# Recognition of YqjI by a helical minibinder

The target is the transcriptional regulator YqjI from Eubacteriales, or possibly one domain of it.

Target sequence: MANRNLYRIEMLILKVLEEDDCYGYQLTQTIKEKTGGQIVLKEGTLYPVLYRLLDQGFITDRKELVGRRQTRVYYHLEPAGKEHLDKLIEDYYGLVDAIQCILGSR

The starting binder has 83 residues: QSSSELKEILFNAFFTVYLELKEEGEDPSLSAEEFELALEEAERMASRGDDPEDAWRFAYDFVSRFFREVARRRRRRRRREDD

The site on the target spans helices bearing Tyr25, Glu43 and Tyr47, strands bearing Asp61, Lys63, Arg72 and Tyr75, and a loop containing Arg68 and Arg69. Binder helix 1 lies across the helices and strands, helix 2 meets the helical part, and helix 3 meets the loop.

All structures and effects are computed by comparing predicted complexes, and none is measured. Each variant is built on the best design so far, called the baseline.

## 1. Lys7→Glu

Carrying Lys7→Glu in helix 1, the binder forms a stronger predicted interaction than the starting design. Both side chains rest against target Tyr25, but a salt bridge to target Glu43 gives way to neighbouring negative charges, so the local contacts do not explain the gain. A new hydrogen bond from binder Thr16 to the backbone of target Thr71 may contribute. The edit is kept.

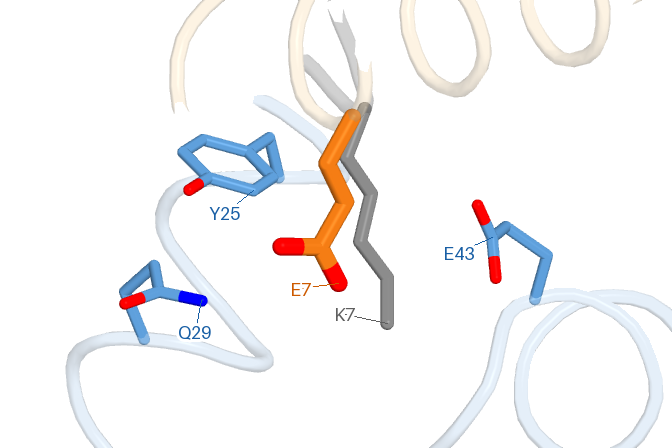
Lys7→Glu near target Tyr25, Gln29 and Glu43, with the old side chain gray, the new one orange and target residues blue. Only one of the repeated predictions is pictured each time, with dashes for its possible hydrogen bonds; the discussion ignores those that don't recur across predictions.

## 2. Glu53→Ser

Following Glu53→Ser in helix 3, the modelled complex is far less stable. Glutamate hydrogen-bonds to the target backbone at Arg68, Arg69 and Gln70. Serine may be too short to hold this stretch, and lacks the charge, but the variant cannot be placed reliably. Glu53 stays.

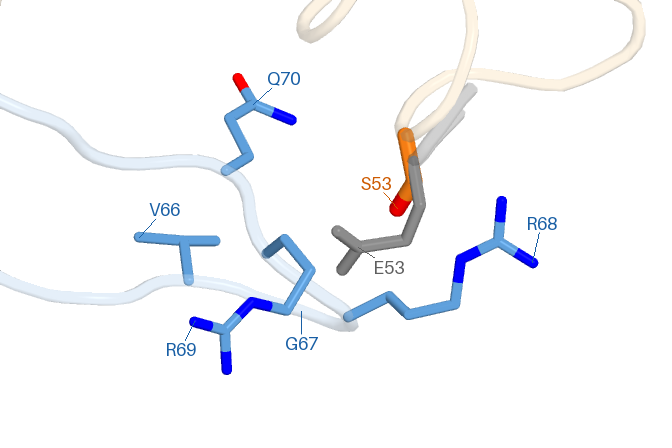
Glu53→Ser beside the target segment from Val66 to Gln70.

## 3. Ser4→Asp and Phe11→Met

Two edits in binder helix 1, Ser4→Asp and Phe11→Met, strengthen predicted binding. Position 4 still hydrogen-bonds to target Tyr25, now through its own backbone. Methionine covers the same target residues as the ring did: Gly24, Tyr25, Thr28 and Glu43. Its flexibility may improve the fit, but neither edit can be credited separately. Both enter the baseline.

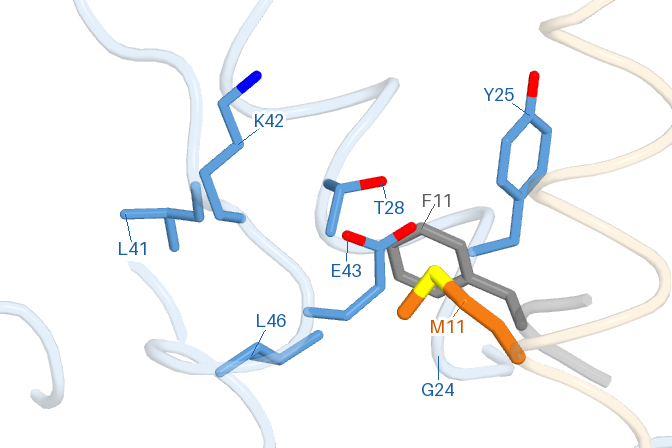
Phe11→Met among target residues including Gly24, Tyr25, Thr28 and Glu43.

## 4. Glu53→Asp

What Glu53→Asp produces is essentially unaltered predicted binding. The shorter acid loses the hydrogen bond to the backbone of target Gln70, keeps those to Arg68 and Arg69, and adds a salt bridge to Arg68. Set beside serine, this suggests that the carboxylate matters more than exact length. The baseline retains glutamate.

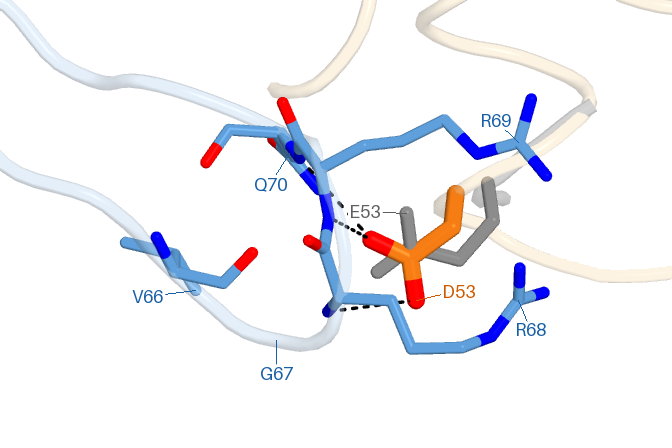
Glu53→Asp beside target Arg68, Arg69 and Gln70.

## 5. Asn12→His and Glu20→Trp

Together, Asn12→His and Glu20→Trp in helix 1 are expected to impair binding severely. In the baseline, Asn12 hydrogen-bonds to target Gln70 and lies against Arg72, while Glu20 pairs with target Lys63. Bulkier rings could disrupt either site, but no dependable bound arrangement emerges, and the loss cannot be assigned to one edit. Neither is kept.

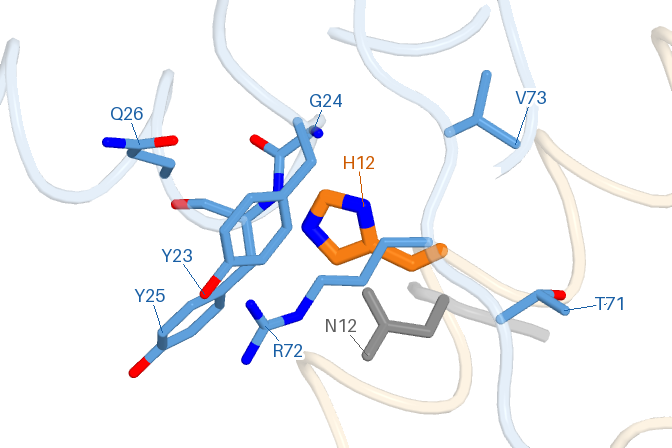
Asn12→His, overlaid on the earlier design's pose, near target Tyr23, Thr71 and Arg72.

## 6. Glu8→Arg

As a result of Glu8→Arg in helix 1, predicted affinity falls sharply. Glutamate lies against target Tyr23 and Tyr25, hydrogen-bonds to Tyr23 and forms a salt bridge with Arg72. Reversing the charge plausibly repels Arg72, although the variant's position on the target is uncertain. The baseline stands.

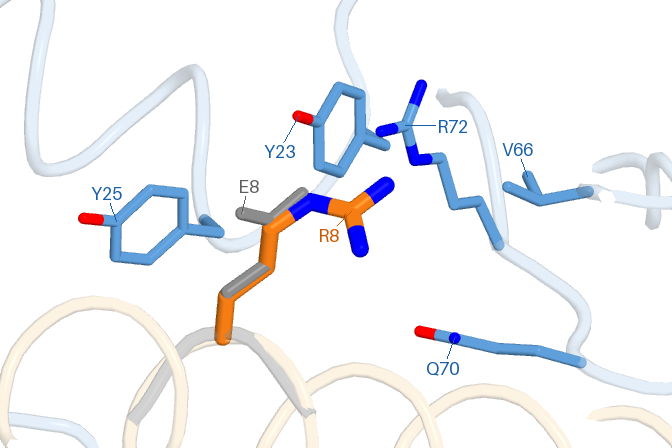
Glu8→Arg, overlaid on the earlier design's pose, near target Tyr23, Tyr25 and Arg72.

## 7. Glu8→Asn

Carrying Glu8→Asn, the binder forms a weaker modelled interaction than the baseline. The shorter, neutral amide still touches target Tyr25 but loses Tyr23 and Arg72. A new hydrogen bond from binder Trp56 to the backbone of target Thr71 apparently does not compensate. The edit is dropped.

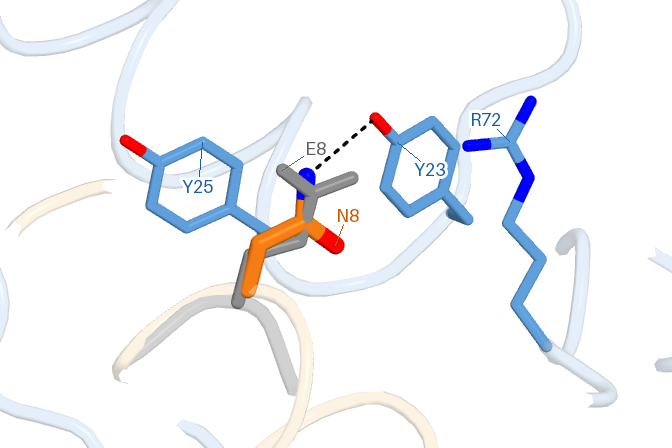
Glu8→Asn with target Tyr23, Tyr25 and Arg72.

## 8. Phe15→Glu

Following Phe15→Glu in helix 1, the predicted complex is far more stable. Phenylalanine sits against target Leu46, Tyr47, Leu50 and Val73. Glutamate gives up the leucines, fits against Tyr47, Val73 and Tyr75, and hydrogen-bonds to both tyrosines and the Gly24 backbone.

Although contacts also shift elsewhere, the likely explanation is that this seemingly hydrophobic pocket holds hydrogen-bond donors that a phenyl ring leaves unsatisfied. This variant becomes the baseline.

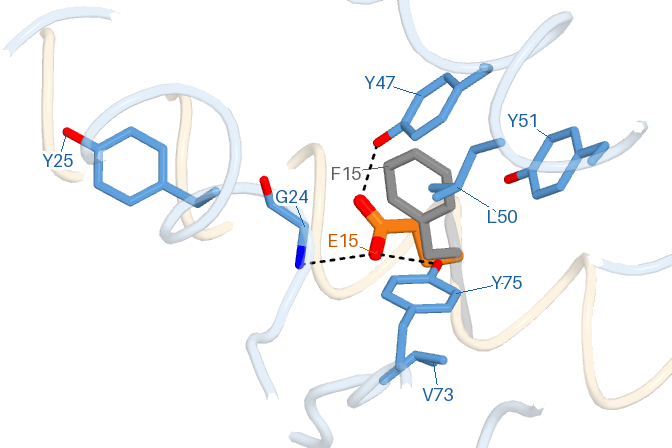
Phe15→Glu among target Gly24, Tyr47, Leu50, Val73 and Tyr75.

## 9. Trp56→Leu

An edit in binder helix 3, Trp56→Leu, greatly weakens computed binding. The broad indole spans target Arg69, Gln70 and Thr71, whereas leucine only grazes Arg69. Binder Asn12, Thr16 and Leu19 also lose contacts with the target strands, suggesting that tryptophan helps seat helix 1. Trp56 is retained.

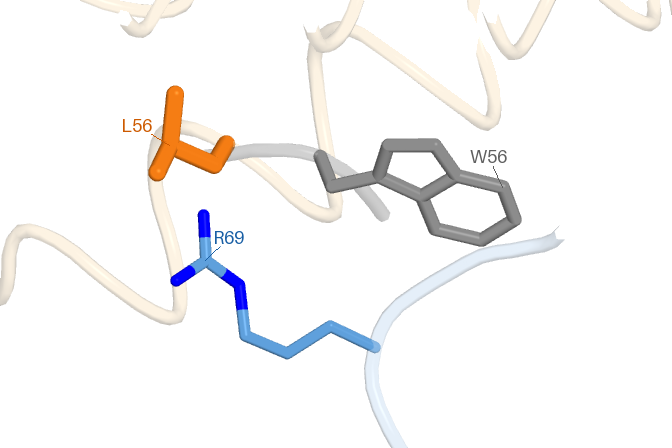
Trp56→Leu near target Arg69, with the old binder overlaid on the new pose.

## 10. Lys22→Arg

What Lys22→Arg in helix 1 yields is about the same predicted binding. Either base forms a salt bridge with target Asp61, which probably makes them interchangeable here. Lysine stays.

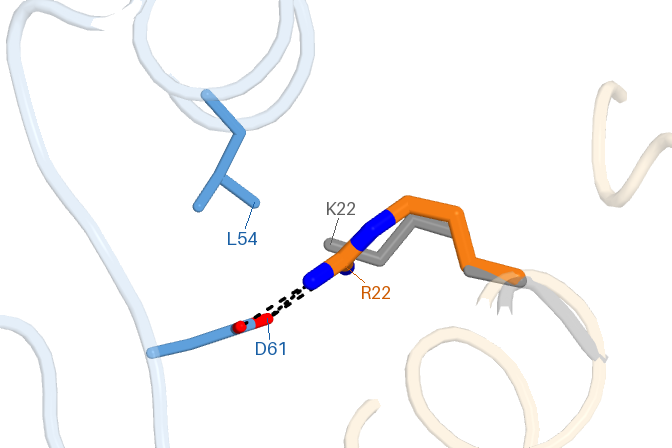
Lys22→Arg with target Leu54 and Asp61.

## 11. Glu43→Arg and Trp56→Leu

The binder edits Glu43→Arg and Trp56→Leu are expected to impair binding greatly. Binder position 43, in helix 2, makes no lasting target contact with either side chain. Leu56 retains only target Gln70, and binder Asn12 loses its hold on target Gln70 and Arg72, although binder Phe35 and Glu53 gain contacts. Since Trp56→Leu alone causes a large loss, it probably accounts for this one. Both edits are dropped.

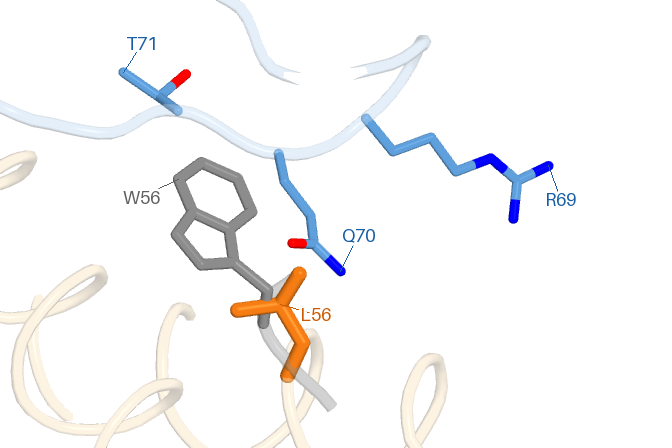
Trp56→Leu with target Arg69, Gln70 and Thr71.

## 12. Glu15→Ala

As a result of Glu15→Ala, computed affinity decreases. Alanine still touches target Tyr47 and Val73, but its methyl group cannot reproduce the carboxylate's hydrogen bonds. This suggests that glutamate contributes more than relief from phenylalanine's bulk. Glu15 remains.

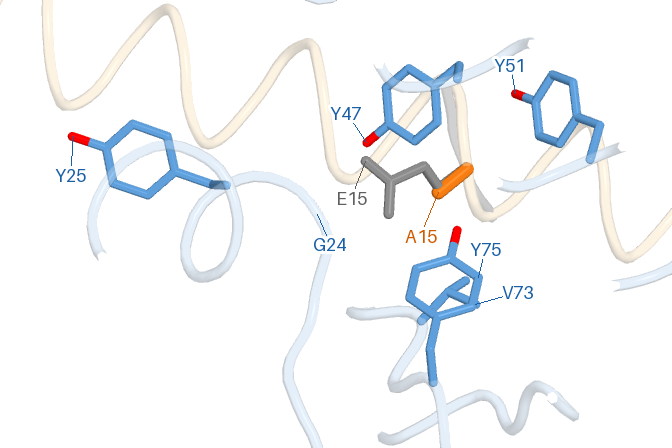
Glu15→Ala among target Gly24, Tyr47, Val73 and Tyr75.

## 13. Glu8→Ile

Carrying Glu8→Ile, the binder is predicted to hold the target more weakly than the baseline does. Like asparagine, isoleucine keeps target Tyr25 while losing Tyr23 and Arg72. Hydrophobic bulk appears to be no substitute for the hydrogen bond and salt bridge, and Glu8 stays.

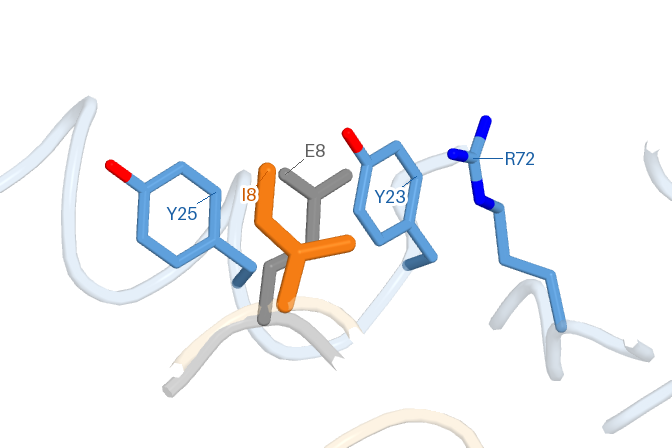
Glu8→Ile with target Tyr23, Tyr25 and Arg72.

## 14. Ala32→Leu

Following Ala32→Leu in helix 2, the modelled complex is about equally stable. Neither side chain engages the target consistently. Binder Trp56 gains a hydrogen bond to the backbone of target Thr71, and binder Arg57 no longer sits close to target Arg69, without evident net benefit. The baseline is unchanged.

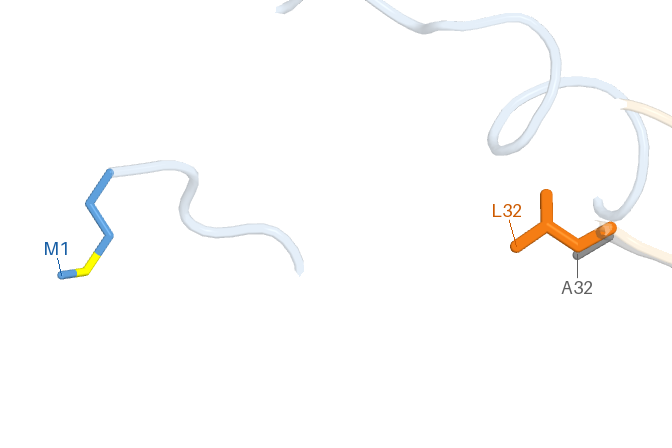
Ala32→Leu with target Met1.

## 15. Met11→Lys

A charged replacement in the binder, Met11→Lys, weakens predicted binding. In this baseline, methionine contacts target Gly24, Tyr25, Glu43 and Tyr47. Lysine forms a salt bridge with that glutamate but packs only against Tyr25, so the ion pair seems worth less than the lost packing. Met11 is retained.

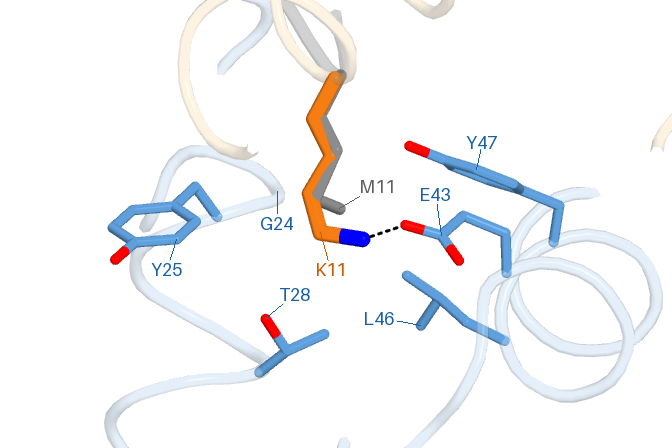
Met11→Lys among target Gly24, Tyr25, Glu43 and Tyr47.

## 16. Glu20→Asp and Trp56→Leu

What Glu20→Asp and Trp56→Leu produce together is far weaker predicted binding. Asp20 preserves the salt bridge to target Lys63 but not the packing against it. Leu56 scarcely reaches target Arg69, and binder Asn12 again loses its partners. The result resembles Trp56→Leu alone, leaving the effect of Asp20 unresolved. Neither edit is kept.

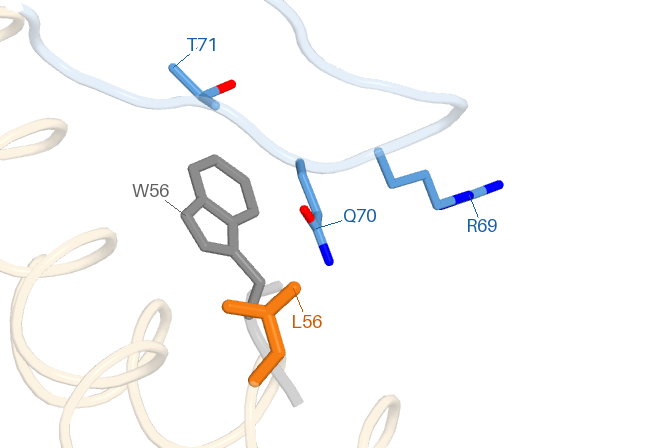
Trp56→Leu beside target Arg69, Gln70 and Thr71.

## The resulting design

The best design is variant 8, which carries Ser4→Asp, Lys7→Glu, Phe11→Met and Phe15→Glu. It is predicted to bind far better than the starting design, with a confidently modelled interface.

Final sequence: QSSDELEEILMNAFETVYLELKEEGEDPSLSAEEFELALEEAERMASRGDDPEDAWRFAYDFVSRFFREVARRRRRRRRREDD

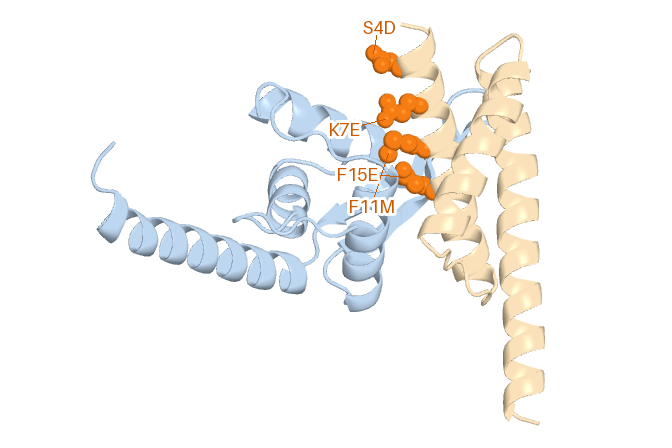
The final complex, with the target pale blue, the binder pale orange and side chains that differ from the start as orange spheres.

## What YqjI asks of a binder

The predictions favor acids at three binder positions, each facing hydrogen-bond donors. Glu15 engages target Gly24, Tyr47 and Tyr75; Glu8 engages target Tyr23 and Arg72; and glutamate or aspartate at 53 holds the backbone of the target loop.

They also favor tryptophan at binder position 56, spanning target Arg69 to Thr71, and methionine over lysine at 11. Either lysine or arginine at 22 suits target Asp61. Binder Asn12 and Glu20 are prudent to retain, although neither is tested alone.

The changes to avoid, on these predictions, are removing the acid at 8, 15 or 53, shrinking Trp56 to leucine, and placing rings at 12 and 20 together. A salt bridge alone is a poor guide: lysine at binder position 7 or 11 pairs with target Glu43, yet glutamate at 7 and methionine at 11 are predicted to serve better.